Mutating a nanobody against a death-on-curing family toxin

The starting design is a nanobody modelled with its three binding loops, CDR1 to CDR3, and part of its framework against a type II toxin-antitoxin system toxin of the death-on-curing family, from an unclassified Methanoregula. The target sequence may be one domain of that protein. Every structure and outcome here comes from computation, with no measurement behind it.

Target: MKAGILSEKEITAREIIEIHADILRDFGGTSGIRDTGTLDYVIYQVNRSRKVIRKSSIILHGIATGHPFVDGNKRTAFVAADNLVRDQGYLISATDEEVVSFMIEVAEYKHTRESVETWLKEKTGL

Starting nanobody: EVQLQESGGGLVQAGGSLRLSCAASGSIASVLALGWYRQAPGKQREVVAVIKRNGFINYVDSVKGRFTISRDNAKNTVYLQMNSLKPEDTAVYYCNVKLTDDVDDREWGKGTLVTVSS

Structure prediction before any mutation:
């Protein structure tokens, strides 16, 4: 099965869905898309930006708060954002515990898209 | 536009070392990031090591403790010291400069082949 590597120029809903399917395979949970409109909106917003960290923040925040999937939204949000930064040569320097804590805060609406962008800049050394 | 040329690749036995160099045609002092990537046969290119303008350095987990990225701004050169090489490190190694955070604002070298025999 093809790995869920995000295109640096155009990100598609299919790529995000493939990442989500891989996450459910590895970690379990109920499959399915809760709201295709939510996912389409995130993709639309991501593809309007040309800045790597901005794009990653839109994906991470949009999926974690918008819940386009039945399960696995936090993990899908992080993995998709991480894949995008890695494709561009960035590595997120954070422990697993820091990531889990941050993603819980994002899912609890404690972060704006902008504060997610700031966190990503800090953790990638920008 | 910065042009990049890698050198230092070759055939080495497992456990051995190689030092890769990447010569840039212009100044690397102010670029956003410098990095090494690798692409193994049949796999996608992956980041190996990155050094940022502010001195931040990071490595992919599989090479931590074995590989060291460094730079010499006076020579416009970036290096990758590769120690304790494993067959899994076999790949074409590319250097990369990231000029800005724009997705297209990066330049690649032509690559240098590293083959690690068991």
């Amino acid at each position: 099965m093809k790995a869920g590597i995000l295109s640096e120029k155009e990100i598609t809903a299919r790529e995000i869905i493939e990442i989500h399917a891989d996450i459910l395979r590895d970690f379990g949970g109920t499959s399915g898309i809760r709201d295709t409109g939510t996912l389409d909106y995130v993709i639309y917003q991501v593809n309007r930006s040309r800045k790597v960290i901005r794009k990653s923040s839109i994906i991470l925040h949009g999926i974690a708060t918008g819940h386009p999937f039945v399960d696995g939204n936090k993990r899908t949000a992080f993995v998709a954002a991480d894949n995008l930064v890695r494709d561009q040569g960035y590595l997120i320097s954070a422990t697993d515990e820091e990531v889990v804590s941050f993603m819980i805060e994002v899912a609890e609406y404690k972060h704006t898209r902008e504060s997610v962008e700031t966190w990503l800049k800090e953790k990638t050394g920008l | 536009e910065v042009q990049l040329q890698e050198s230092g690749g070759g055939l080495v036995q497992a456990g051995g070392s190689l030092r890769l160099s990447c010569a840039a045609s212009g100044s690397i002092a102010s670029v956003l990031a410098l990095g090494w990537y690798r692409q193994a046969p049949g796999k996608q290119r992956e980041v190996v090591a990155v050094i940022k303008r502010n001195g931040f350095i990071n490595y992919v987990d599989s090479v931590k403790g074995r590989f060291t990225i460094s730079r010499d701004n006076a020579k416009n050169t970036v290096y990758l010291q590769m120690n304790s090489l494993k067959p899994e490190d076999t790949a074409v190694y590319y250097c990369n400069v990231k000029l800005t955070d724009d997705v297209d604002d990066r330049e690649w070298g032509k690559g240098t082949l590293v083959t690690v025999s068991s």

Residues are numbered sequentially along each chain, without an antibody numbering scheme. CDR1 and CDR2 meet the target's tail, Thr124 to Leu126, while CDR2 and framework residues Tyr37 and Val47 cover its loop from Gly89 to Leu91. CDR3 runs along the target's Arg50 to Lys55 and reaches its Gln88. All mutations are in the nanobody, and each mutant is compared with the template, the best design so far.

1. Q: What happens when Arg106, in CDR3, changes to Ser? A: The mutant comes out far behind in the prediction. Arg106 forms a salt bridge with the target's Glu8 and a hydrogen bond to the backbone of its Asp87. Serine is short and uncharged, and the mutant has no reliable placement, so this template may depend on those long-reaching links.

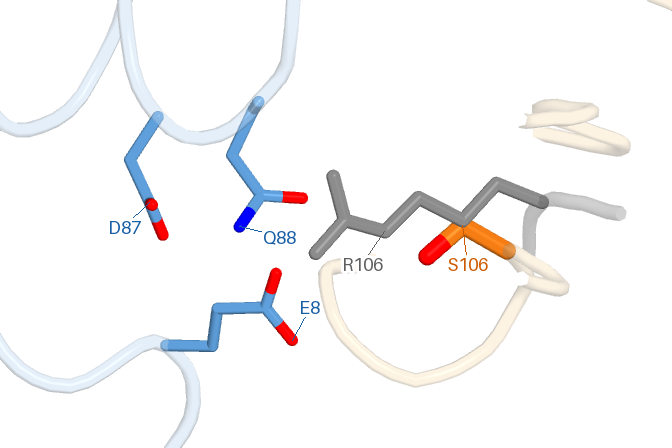
Arg106 to Ser near Glu8, Asp87 and Gln88, with the old side chain gray, the new one orange and target residues blue. Here and below, any dashes link polar atoms that lie close in one sampled model; the text counts only contacts that most of the models share.

2. Q: How do Lys52 to Leu, Arg53 to Lys and Ile57 to Thr fare together in CDR2? A: They are expected to hurt badly. Only Lys52 has steady contacts beforehand, resting on the target's Tyr90 and Leu126 and hydrogen bonding to the backbone of its Thr124. Leucine keeps hydrocarbon bulk but cannot make that bond. The mutant's position is uncertain, and no single mutation can be blamed.

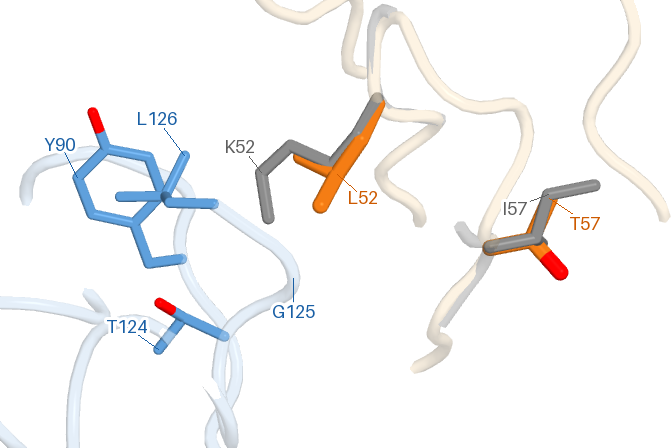
Lys52 to Leu and Ile57 to Thr, overlaid on the template's pose, with target Tyr90 and Thr124 to Leu126.

3. Q: What does Val103 to Thr do in CDR3? A: It falls far behind in the prediction, with no dependable pose. Val103 nestles against the target's Val52, Lys55 and Gln88, while its backbone hydrogen bonds to target Arg50 and Gln88. Threonine has nearly the same shape but swaps a methyl for a hydroxyl, which suggests that this spot prefers a nonpolar group.

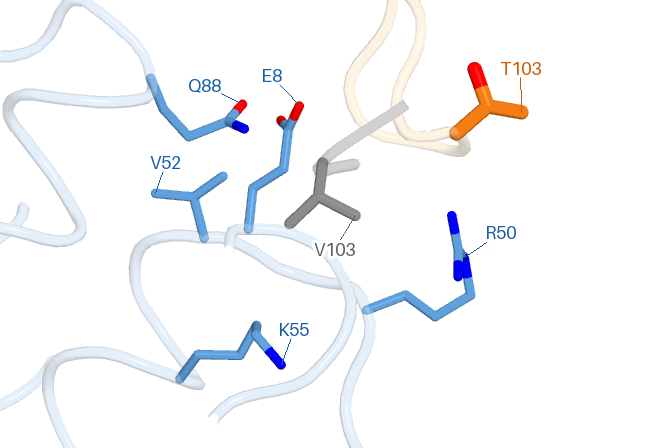
Val103 to Thr, overlaid on the template's pose, among target Arg50, Val52, Lys55 and Gln88.

4. Q: What about Leu32 to Gln in CDR1, with Asp101 to Gly and Val103 to Phe in CDR3? A: A large loss is predicted. Leu32 leans on the target's Leu126, and Asp101 hydrogen bonds to its Tyr90 and the backbone of its Val52 and Ile53. Glutamine adds polarity, glycine removes a bonding side chain and phenylalanine may crowd valine's niche. Any of these could explain why no clear pose emerges.

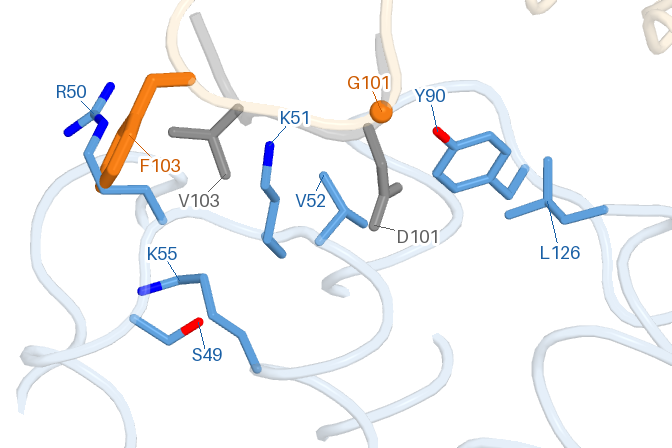
Val103 to Phe and Asp101 to Gly, overlaid on the template's pose, near target Arg50, Lys51, Val52 and Tyr90.

5. Q: How does CDR3 take Lys98 to Phe, Asp102 to Trp and Arg106 to Trp? A: The mutant comes out well behind in the prediction and cannot be placed with confidence. Lys98 hydrogen bonds to the target's Gln88, while Asp102 and Arg106 pair with its Arg50 and Glu8. Bulky, uncharged rings cannot form those salt bridges, though each mutation's share is unknown.

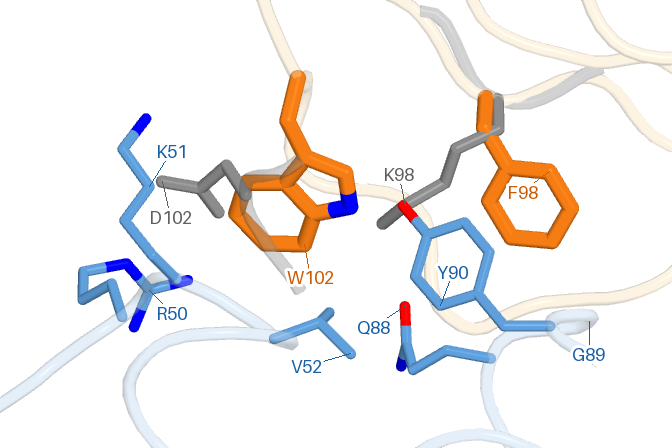
Asp102 to Trp and Lys98 to Phe, overlaid on the template's pose, near target Arg50, Lys51, Gln88 and Tyr90.

6. Q: What follows from Asn58 to Tyr in CDR2, with Val103 to Ile and Arg106 to Pro? A: The combination is expected to hurt greatly. Asn58 lies against the target's Leu91, where tyrosine needs much more room. Isoleucine enlarges position 103, and proline gives up arginine's polar links while constraining the backbone. The pose becomes uncertain, leaving these possible causes unseparated.

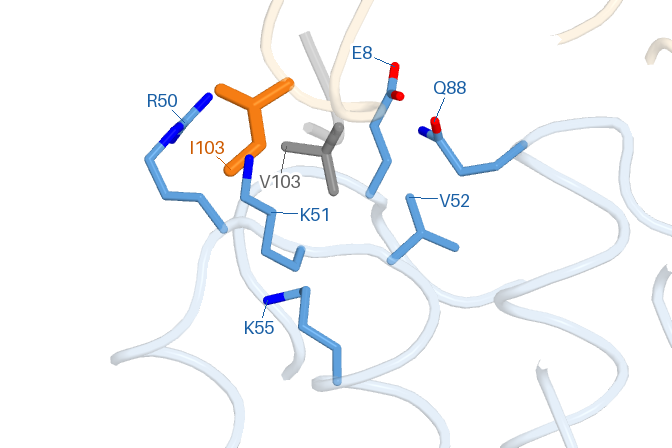
Val103 to Ile, overlaid on the template's pose, among target Arg50, Val52, Lys55 and Gln88.

7. Q: How does Val103 to Leu fare? A: It comes out behind in the prediction, though less severely than threonine, and also lacks a convincing pose. Leucine stays nonpolar but is longer and branches farther out. The space beside the target's Val52, Lys55 and Gln88 therefore seems to select for shape as well as oiliness.

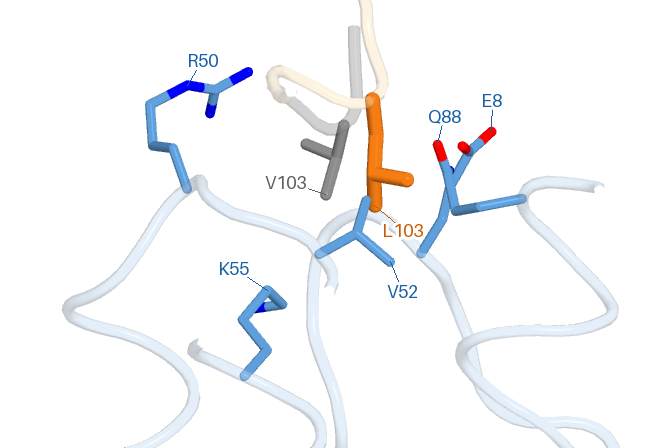
Val103 to Leu, overlaid on the template's pose, beside target Val52, Lys55 and Gln88.

8. Q: What happens with Lys98 to His, Asp101 to Trp and Val103 to Ile? A: The prediction puts this mutant far behind, without a settled pose. Histidine may not reach the target's Gln88 as lysine does, and tryptophan puts a large ring where aspartate accepts hydrogen bonds from the target's backbone. Isoleucine again has company, so its own effect remains unknown.

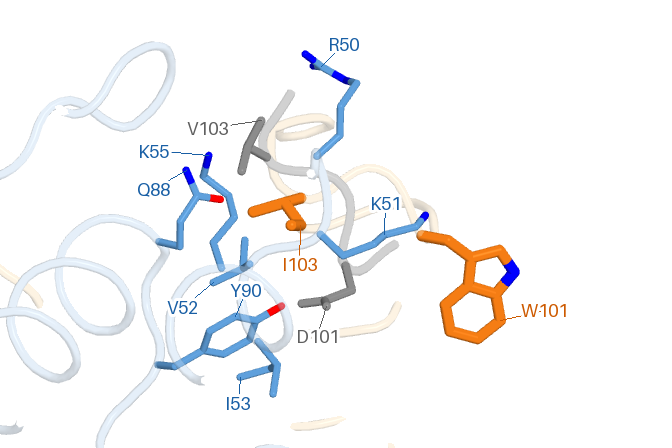
Val103 to Ile and Asp101 to Trp, overlaid on the template's pose, near target Arg50 to Ile53 and Tyr90.

9. Q: What is the effect of Arg106 to Lys? A: It is expected to hurt, although less than serine. Lysine keeps the positive charge but lacks the broad, forked tip with which arginine can engage the target's Glu8 and Asp87 together. No firm pose results, so charge alone appears insufficient on this template.

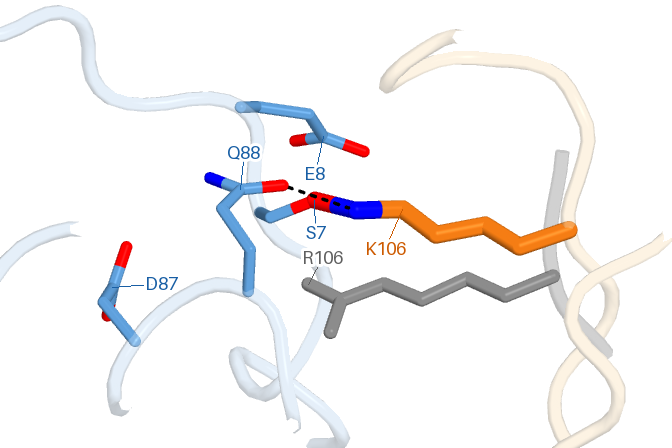
Arg106 to Lys near target Ser7, Glu8, Asp87 and Gln88.

10. Q: How do Asn54 to Trp in CDR2, and Thr100 to Asp and Asp102 to Gly in CDR3, turn out? A: They land far behind in the prediction. Asn54 hydrogen bonds to the backbone of the target's Gly125, and Thr100 just grazes its Tyr90. The mutations replace that small bonding group with a large ring, add a charge and remove the Asp102 salt bridge. With no trustworthy pose, the cause stays open.

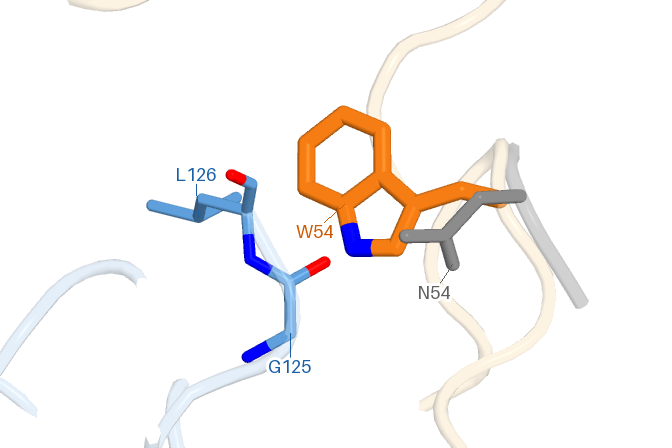
Asn54 to Trp, overlaid on the template's pose, beside target Gly125 and Leu126.

11. Q: What comes of Leu32 to Gly, Val50 to Ala in CDR2 and Asp102 to Ser? A: These are expected to hurt considerably, and the placement is unresolved. Leu32 touches the target's Leu126, Val50 brushes its Gly89 and Leu91, and Asp102 pairs with its Arg50. All three side chains shrink, plausibly costing both nonpolar contact and charge pairing.

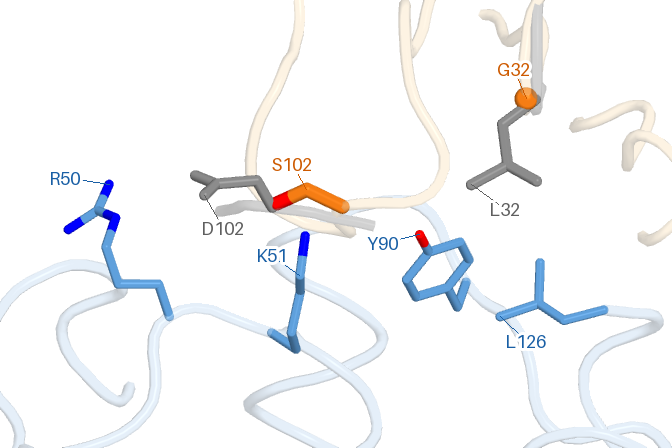
Asp102 to Ser and Leu32 to Gly, overlaid on the template's pose, with target Arg50, Lys51, Tyr90 and Leu126.

12. Q: What about Leu34 to Met in CDR1, with Lys52 to Ile and Arg106 to Ser? A: This mutant comes out far ahead in the prediction and becomes the template, carrying all three mutations forward. Ile52 gives up lysine's hydrogen bond but sits against the target's Tyr90, Gly125 and Leu126, a largely nonpolar patch that plausibly suits it. Neither Met34 nor Ser106 contacts the target steadily. Lys98 now bonds to the backbone of target Gln88 and rests on Gly89 and Tyr90, while Asp101 loses some contact with target Val52. The gain cannot be assigned to one mutation. Since Ser106 alone is predicted to hurt, its effect evidently depends on the accompanying changes.

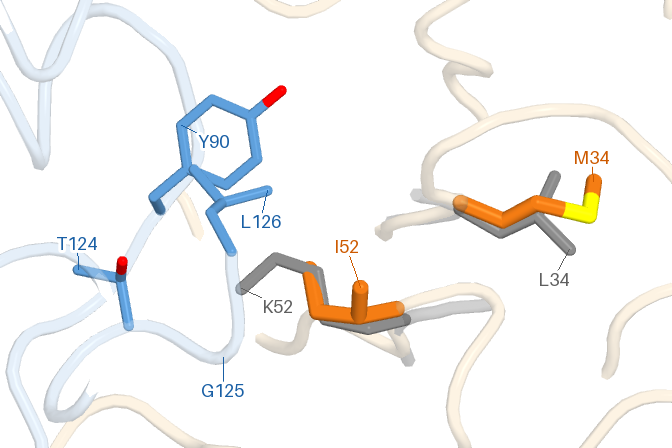
Lys52 to Ile and Leu34 to Met, with target Tyr90 and Thr124 to Leu126.

13. Q: What does Phe56 to Ile do in CDR2? A: It is expected to hurt substantially. Phe56 spreads across the target's Ser93, Thr124 and Gly125, whereas isoleucine only skims the last two. Elsewhere, Asp104 gains a salt bridge to target Arg50, but Asn58 loses a hydrogen bond to the backbone of target Leu91. A broad, flat ring seems to cover this surface better.

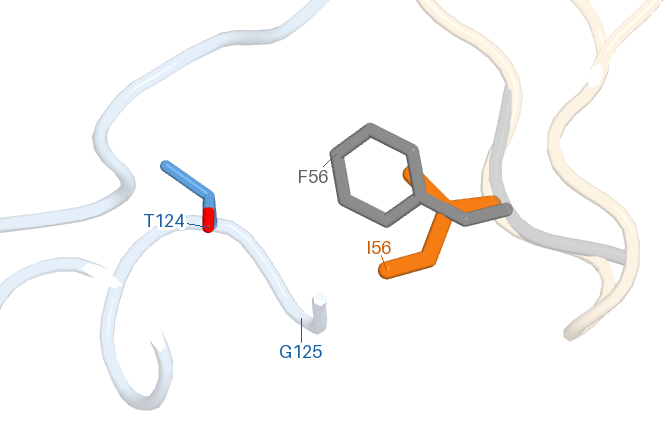
Phe56 to Ile near target Thr124 and Gly125, with the template overlaid on the mutant's pose.

14. Q: How does Ile52 to Phe compare? A: It trails the template by a wide margin in the prediction. Phenylalanine touches the same target residues, Tyr90, Gly125 and Leu126. However, Asn54 loses its bond to target Gly125, and Phe56 and Val103 lose contact with target Ser93 and Arg50, respectively. The larger ring may push its neighbours out of place.

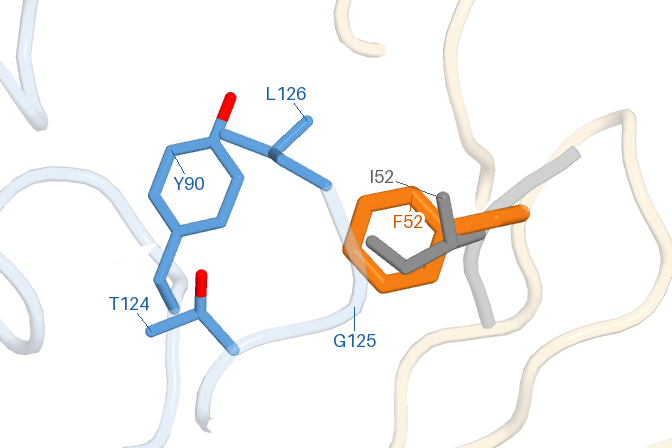
Ile52 to Phe among target Tyr90, Thr124, Gly125 and Leu126.

15. Q: What happens when CDR2 takes Ile52 to Val, Phe56 to Met and Asn58 to Asp? A: The mutant drops far behind in the prediction, and its pose is doubtful. Valine offers less surface to the target's Tyr90 and Leu126, methionine lacks a ring to cover its tail, and aspartate brings charge beside its Leu91. Each could contribute.

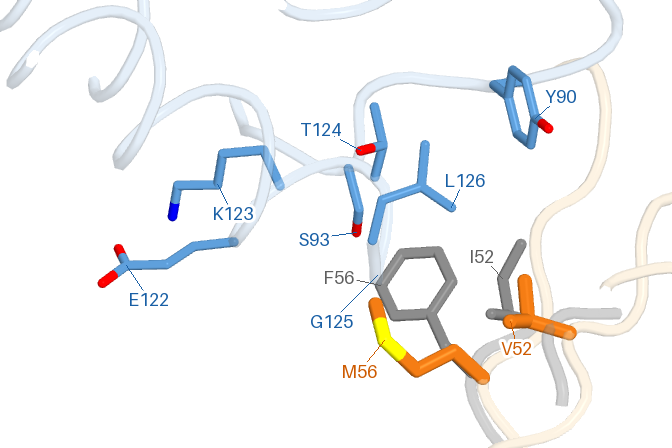
Phe56 to Met and Ile52 to Val, overlaid on the template's pose, near target Tyr90, Ser93 and Glu122 to Leu126.

16. Q: What is the effect of Asn58 to Ala? A: It is expected to help, and this mutant becomes the template. Asn58 both touches the target's Leu91 and hydrogen bonds to its backbone, while alanine keeps only the touch. The contacts alone do not explain the gain, though a small nonpolar group may sit more comfortably against leucine.

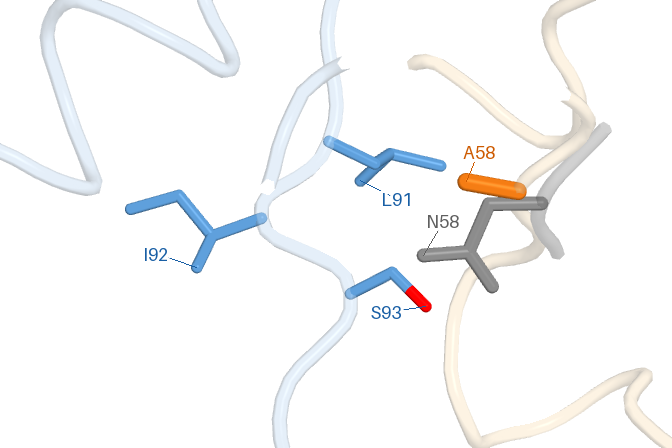
Asn58 to Ala beside target Leu91, Ile92 and Ser93.

17. Q: How does Thr100 to Phe fare? A: It comes out far behind in the prediction, with no reliable pose. Thr100 makes only glancing contact with the target's Tyr90, so lost contacts explain little. The replacement may disturb the shape of CDR3.

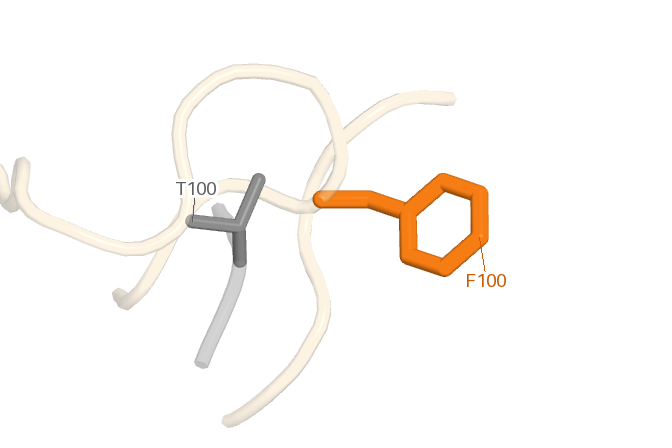
Thr100 to Phe, overlaid on the template's pose, with no target residue near enough to draw.

The best design is mutant 16, which carries Leu34 to Met, Lys52 to Ile, Asn58 to Ala and Arg106 to Ser. It comes out far ahead of the start in the prediction, and its interface is modelled with confidence.

Final nanobody: EVQLQESGGGLVQAGGSLRLSCAASGSIASVLAMGWYRQAPGKQREVVAVIIRNGFIAYVDSVKGRFTISRDNAKNTVYLQMNSLKPEDTAVYYCNVKLTDDVDDSEWGKGTLVTVSS

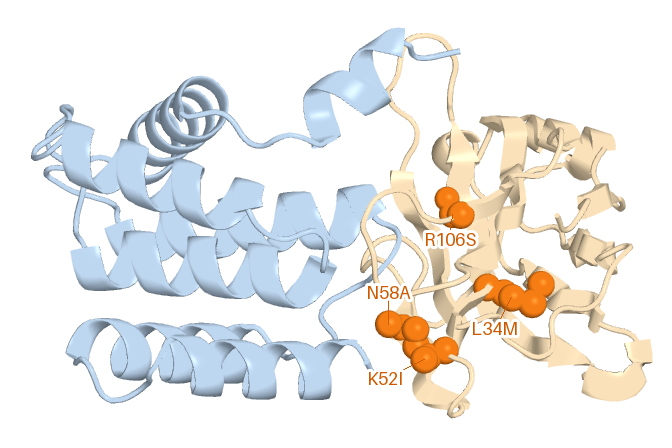
The final complex, with the target pale blue, the nanobody pale orange and the mutated side chains as orange spheres.

Against this target, the predictions favor nonpolar side chains of the right size over its Tyr90, Leu91 and tail: isoleucine at nanobody position 52, a phenylalanine ring at 56 and a small alanine at 58. Leu32, Val47 and Val50 complete that cover, while Tyr37, Asn54 and Lys98 hydrogen bond to the target's backbone.

In CDR3, they favor valine at 103, beside the target's Val52, Lys55 and Gln88. The best model also pairs Asp101 and Asp102 with target Lys51 and bonds Asp104 to target Gln88, although none of these aspartates is tested alone. Arginine at 106 is preferred in the starting design, but the best one does without it. The predictions argue against threonine or leucine at 103, phenylalanine at 52 or 100, and trading the ring at 56 for isoleucine.